Target, the CRISPR-associated protein Csx3 from the TACK group: MTDLPDWLKIRDDTIIFEIPPTRTITYEELPKAVDEVFKHFSKKKTDVIKITGRGPIWLYSAIVHIVAHLTKAVAVYDAINNTYIIVVSHHPKYRIGERLASA

Starting binder, a nanobody (VHH): QVQLVESGGGLVQTGDSLRLSCAASGRIDNADFTGWFRQAPGKERELVAAIVWDIFYTYYADFAKGRFTISRDNAKNMLYLRMSSLKPEDTAVYYCAALERDSGESGSGKDIYWGQGTQVTVSS

Backbone model:
Amino acid sequence: MTDLPDWLKIRDDTIIFEIPPTRTITYEELPKAVDEVFKHFSKKKTDVIKITGRGPIWLYSAIVHIVAHLTKAVAVYDAINNTYIIVVSHHPKYRIGERLASA
Amino acid sequence: QVQLVESGGGLVQTGDSLRLSCAASGRIDNADFTGWFRQAPGKERELVAAIVWDIFYTYYADFAKGRFTISRDNAKNMLYLRMSSLKPEDTAVYYCAALERDSGESGSGKDIYWGQGTQVTVSS
């Protein structure tokens, strides 16, 4: 867990990108980020992985792609509506476009 | 239900090479990923290498990069781990693992299936 890039946090089943507005990350950081996310979720049973935070579109795309193989559903944060939206599903409980219920 | 059986472990010397094999009773390509984990005494089990089916992604832990190669043979339903430049810190029980594709009805999360393990011991 301590090998994550400093801009990448994982809390519970939520992946959080913390890239400040003044910082640019490049595609060169992507392989390590993908590897660390895969390692983290490869040994857990997880129903839904949530993704949020400030990051480029290609980072979101790559992370969604790899975790889709590790969980029943993936949800991405919608800041406009302050909710998570299902973007990937392998299970009938979760429908693409559905908002996750808040606790 | 997949049963996994590892073989090829043993006692070797620092610098040696060794190939681990994993035979599966079910179709190995019916898993979301297959891979190798290891567990040294008193440590948590850690991912060594994995192949994610249907995409071009192979994971290697930092300690394995440049030394270990994961591969598969779909015709023989086998998963392999070729280990070279072995070090005493590679001493562990090595487990073959598979993440089953979710059928939609079996429960929460996806199940991971484990083999019984094969011991690798690397002497100085």

The site on Csx3 combines helical residues, including V34, D35, F38, K39, H65 and I66, with loop residues, including S42, K43, K44, K45, H69, L70 and K72. Numbering runs sequentially along each chain and follows no antibody scheme. All structures and binding effects here are predicted by computer, not measured at the bench. Each step mutates the working design, the best so far, and is compared with it.

Problem 1. What happens when the binder takes D32→H in CDR1 and V52→T in CDR2?

Solution. The ranking hardly moves, so the working design stays. Binder D32 only grazes target H69, whereas H32 packs against it and hydrogen-bonds to its backbone. Binder D54 also gains a hydrogen bond to H69. Meanwhile the more polar T52 keeps valine's contact with target F38 but loses the one with H69. Gains and losses may cancel.

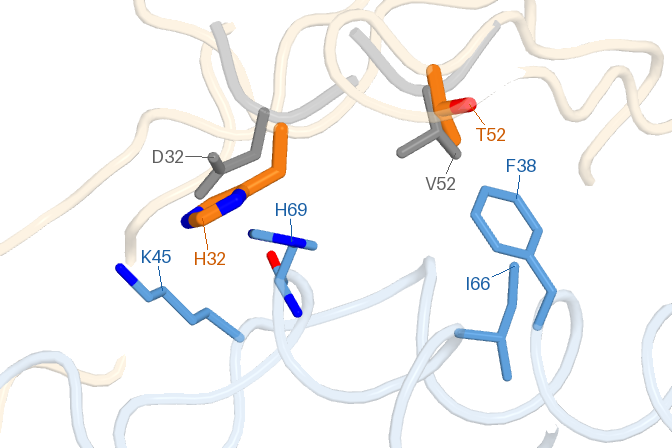
D32→H and V52→T with target F38, K45, I66 and H69; old side chains are gray, new ones orange and target residues blue. Here and below, any dashes link polar atoms that lie close in one sampled model; some don't hold up in repeat predictions, and the text doesn't count them.

Problem 2. How does the binder fare with Y57→V in CDR2 and G107→L in CDR3?

Solution. It ranks far lower, and both mutations are dropped. Binder Y57 packs against target V34, F38 and I66 and hydrogen-bonds to D35, while G107 merely brushes target K72 and H91. The mutant cannot be placed reliably. Valine lacks tyrosine's reach and hydroxyl, a likely cause, though the leucine may contribute.

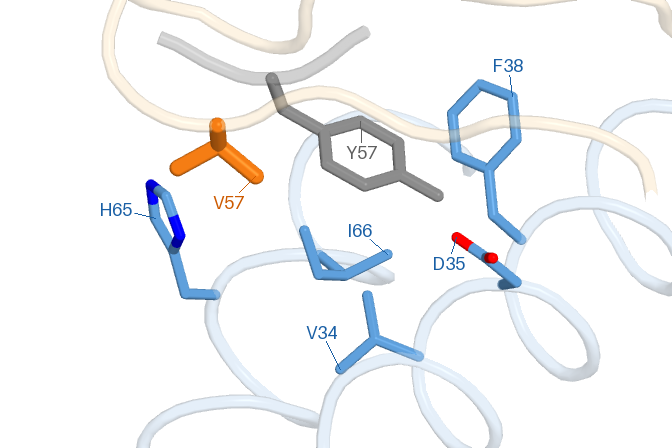
Y57→V with target V34, D35, F38, H65 and I66.

Problem 3. What does E105→D do in the binder's CDR3?

Solution. The modelled interface is essentially unchanged, and E105 stays. The shorter side chain keeps its charge and trades a glancing contact with target P92 for one with H91, so little seems to be at stake.

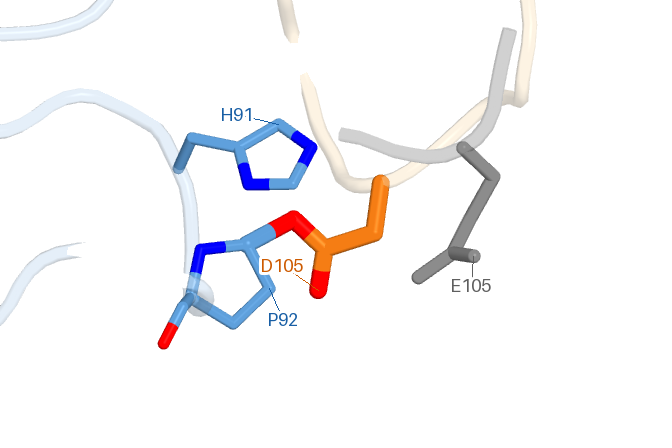
E105→D with target H91 and P92.

Problem 4. How does S108→L, also in the binder's CDR3, affect the ranking?

Solution. It makes no real difference and is not kept. Serine skims target K72, and leucine skims K72 and D47. These charged neighbours probably offer little surface for burying a hydrophobic side chain.

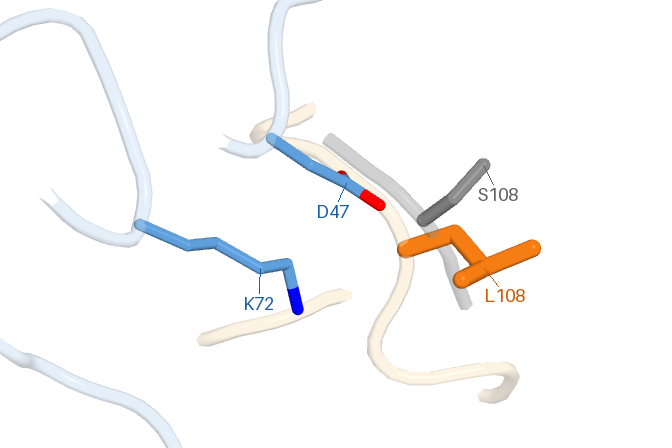
S108→L with target D47 and K72.

Problem 5. What follows from D111→T, late in the binder's CDR3?

Solution. The design ranks lower, so D111 is retained. Aspartate forms a salt bridge with target K45, and the threonine variant has no dependable pose. Threonine removes the charge and adds a branch next to the backbone, and this step cannot tell which, if either, is responsible.

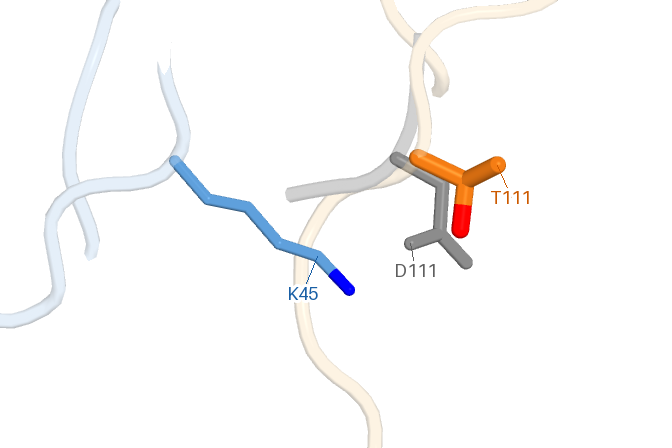
D111→T with target K45.

Problem 6. What is the effect of Y59→F in the binder's CDR2?

Solution. The two designs rank about level, and tyrosine stays. Both rings pack against target D35, F38 and K39, which suggests that the hydroxyl is dispensable here.

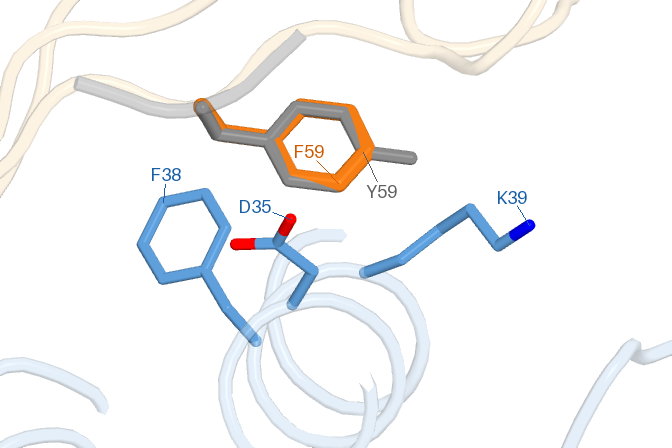
Y59→F with target D35, F38 and K39.

Problem 7. Where does the binder rank with Y57→T in CDR2 and S108→N in CDR3?

Solution. It ranks much lower, and the pair is discarded. No trustworthy pose emerges. Threonine has a hydroxyl but is probably too short to replace tyrosine's packing on target V34, F38 and I66 or its bond to D35. Binder S108 only skims target K72 and tolerates leucine, so suspicion falls mainly on position 57.

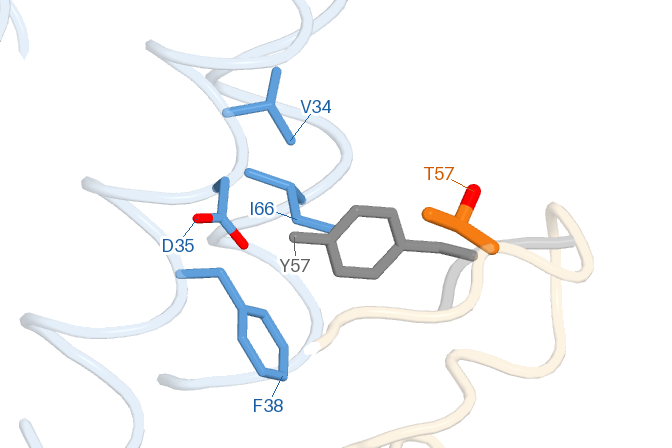
Y57→T with target V34, D35, F38 and I66.

Problem 8. What happens with D111→G in the binder's CDR3?

Solution. The ranking holds roughly steady, and the working design is unchanged. Glycine gives up the salt bridge to target K45 and makes no lasting contact in its place. The bridge thus appears optional, and its loss alone cannot explain step 5. Perhaps the loop accommodates flexible glycine more easily than branched threonine.

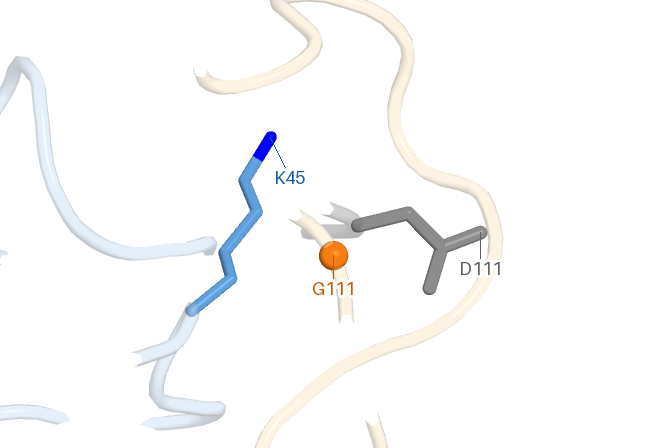
D111→G with target K45.

Problem 9. How does the binder respond to Y59→M in CDR2 with S108→K in CDR3?

Solution. The modelled interface deteriorates sharply, and neither mutation is kept. The binder's position becomes uncertain. Flexible methionine may be a poor substitute for a flat ring against target D35, F38 and K39. However, K108 also puts a positive charge where serine brushes target K72, and the effects cannot be separated.

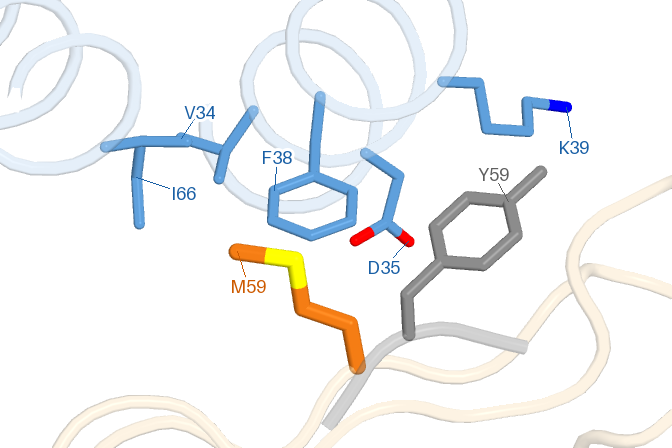
Y59→M with target V34, D35, F38, K39 and I66.

Problem 10. What does Y57→K in the binder's CDR2 do on its own?

Solution. The design ranks far lower, so Y57 stays. This single change is enough to leave the binder without a reliable pose. Lysine could in principle pair with target D35, but its slender, charged side chain presumably cannot cover hydrophobic V34, F38 and I66 as the ring does.

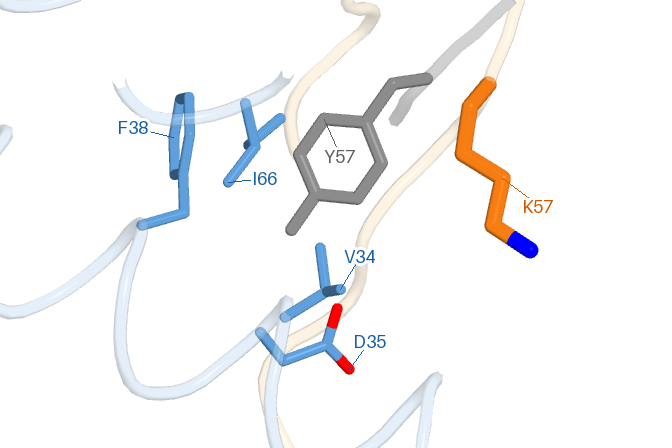
Y57→K with target V34, D35, F38 and I66.

Problem 11. What comes of giving the binder Y57→W in CDR2 and G109→A in CDR3?

Solution. The result ranks much lower and is set aside. Again the prediction settles on no convincing pose. Tryptophan is aromatic, but it is bulkier than tyrosine and lacks the hydroxyl, so it may not fit among target V34, D35, F38 and I66. Binder G109 only grazes target K45 and K72, though alanine's share is not isolated.

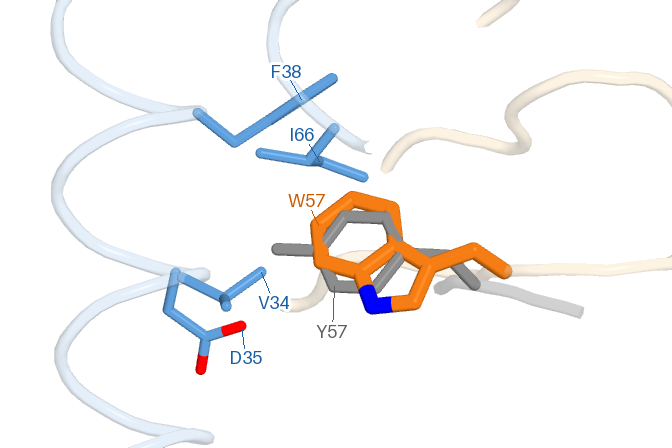
Y57→W with target V34, D35, F38 and I66.

Problem 12. How does G109→K in the binder's CDR3 compare with the working design?

Solution. It ranks about the same and is not adopted. The faint contact with target K45 disappears, while that with K72 persists. Tolerance of so large a side chain suggests open space here, which points further toward tryptophan as the trouble in step 11.

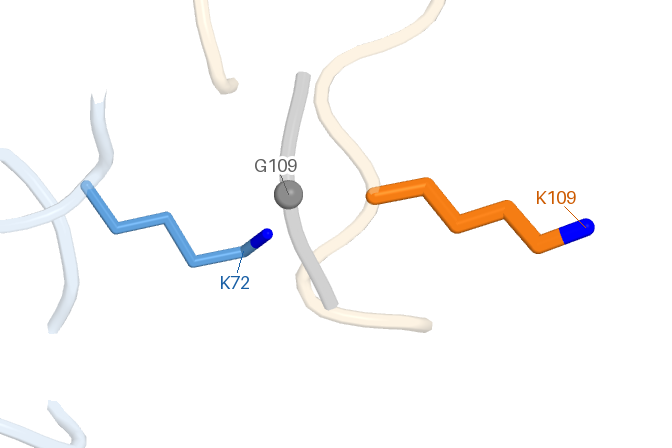
G109→K with target K72, the old binder superposed on the new pose.

Problem 13. What is the result of D102→E in the binder's CDR3?

Solution. There is no appreciable change, and D102 remains. Aspartate packs against target K72, whereas the longer glutamate only brushes H90. That packing apparently contributes little.

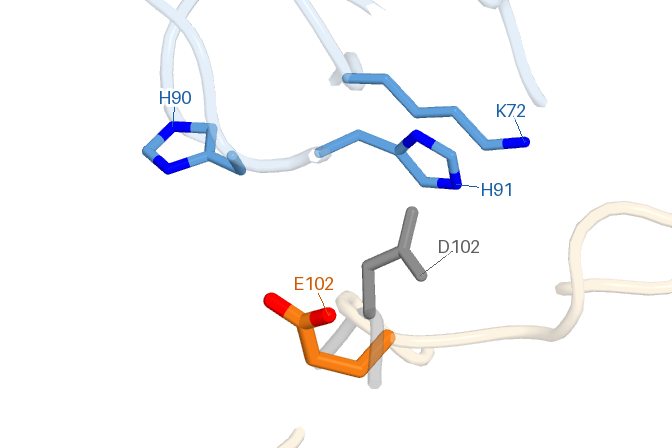
D102→E with target K72, H90 and H91.

Problem 14. How does the binder fare with D32→V in CDR1 and G109→D in CDR3?

Solution. The modelled interface improves, and both mutations enter the working design. Binder V32 packs against target H69, which aspartate only grazed, while binder V52 and I55 lose their contacts with that histidine. D109 gives up glycine's faint contacts and makes no steady new ones. Valine may suit the histidine ring, and aspartate may complement the nearby target lysines at a distance, but neither mutation can be credited alone.

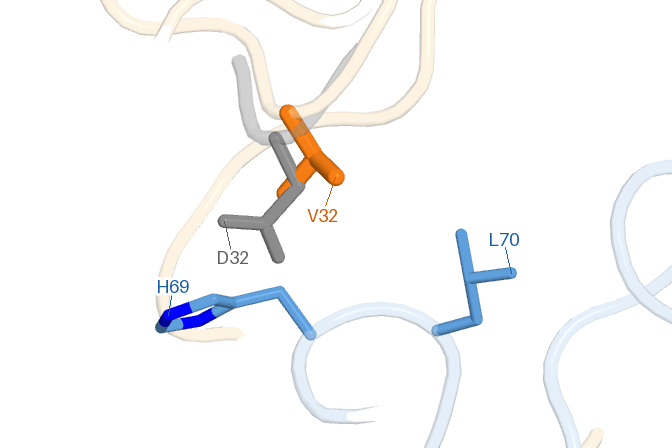
D32→V with target H69 and L70.

Problem 15. What happens when the binder takes Y59→H in CDR2 and S103→F in CDR3?

Solution. It ranks far below the new working design, so both are dropped. No pose is predicted with confidence. Histidine's smaller, more polar ring may pack less well than tyrosine against target D35, F38 and K39. Binder S103 has no stable target contact, but a bulky phenylalanine there could still disturb the loop.

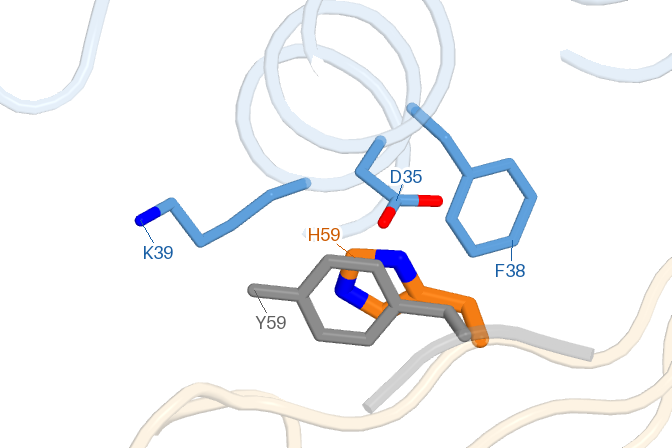
Y59→H with target D35, F38 and K39.

Problem 16. What do S103→G and E105→Y do together in the binder's CDR3?

Solution. The modelled interface deteriorates, and the pair is not kept. Neither position touches the target steadily before or after, so the contacts do not explain the drop. A change in loop shape or charge is possible.

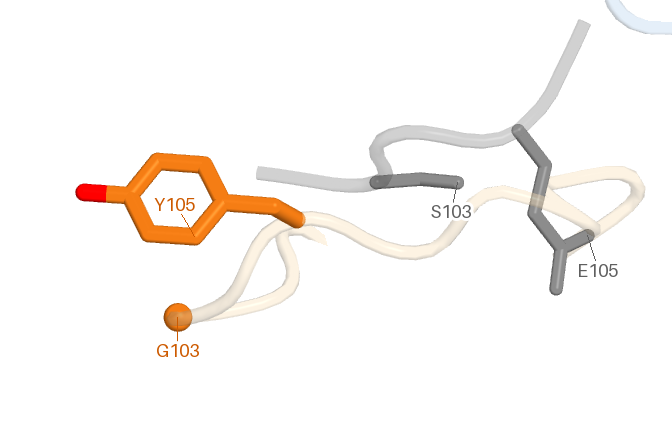
S103→G and E105→Y, the old binder superposed on the new pose, with no target residue near enough to draw.

Problem 17. What is the effect of G104→S with D109→E in the binder's CDR3?

Solution. The ranking is much as before, and the working design stands. Old and new residues alike lack persistent target contacts, and position 109 keeps its negative charge, so the target probably sees little difference.

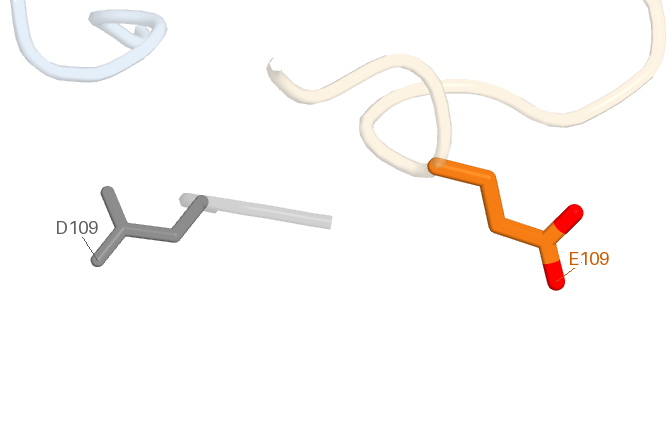
D109→E, the old binder superposed on the new pose, with no target residue near enough to draw.

Problem 18. What does L99→F do near the start of the binder's CDR3?

Solution. The design ranks higher, and F99 is carried forward. Leucine packs only against target L70. Phenylalanine keeps that contact and also reaches target S42, K44 and K45. Its broad ring plausibly fills space that leucine leaves open, resting against the hydrocarbon stems of the lysines.

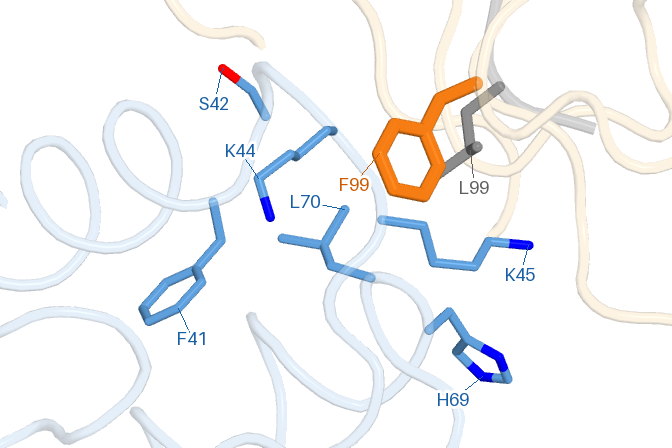
L99→F with target F41, S42, K44, K45, H69 and L70.

The best design carries D32→V, L99→F and G109→D. It ranks far higher than the start, and its interface is predicted with moderate confidence.

Final sequence: QVQLVESGGGLVQTGDSLRLSCAASGRIDNAVFTGWFRQAPGKERELVAAIVWDIFYTYYADFAKGRFTISRDNAKNMLYLRMSSLKPEDTAVYYCAAFERDSGESGSDKDIYWGQGTQVTVSS

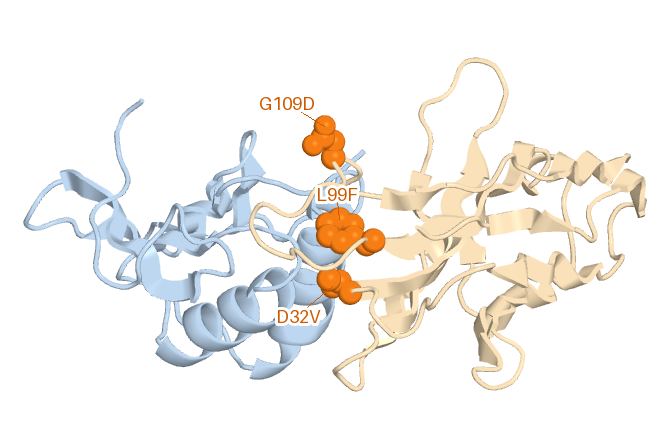
The final complex, with the target pale blue, the binder pale orange and the side chains that differ from the start as orange spheres.

For this target, the predictions favor hydrophobic cover around its F38, supplied by binder F33, L47, A50, V52, Y57 and Y59. Binder position 57 is best left as tyrosine, whose ring lies against target V34, F38 and I66 and which hydrogen-bonds to D35. Position 59 accepts tyrosine or phenylalanine against target D35, F38 and K39. At position 99, phenylalanine is preferred to leucine for spanning target L70 and the S42 to K45 loop. Binder V32, against target H69, and D109 are favored as a pair.

Around this core, the final model has salt bridges from binder E44, D62, K65 and D102 to target K43, K32, D35 and K72, respectively. The framework bridges are untested, and the CDR3 charges seem partly negotiable, since position 102 tolerates glutamate and 111 tolerates glycine.

The predictions argue against lysine at binder position 57 and threonine at 111. They also warn against valine, threonine or tryptophan at 57, methionine or histidine at 59, and the S103→G and E105→Y combination, though all of these come from paired mutations. Single changes at the glancing CDR3 positions 105, 108 and 109 bring no predicted gain. The clearest benefit comes from enlarging a hydrophobic side chain that already touches the target and has more surface within reach.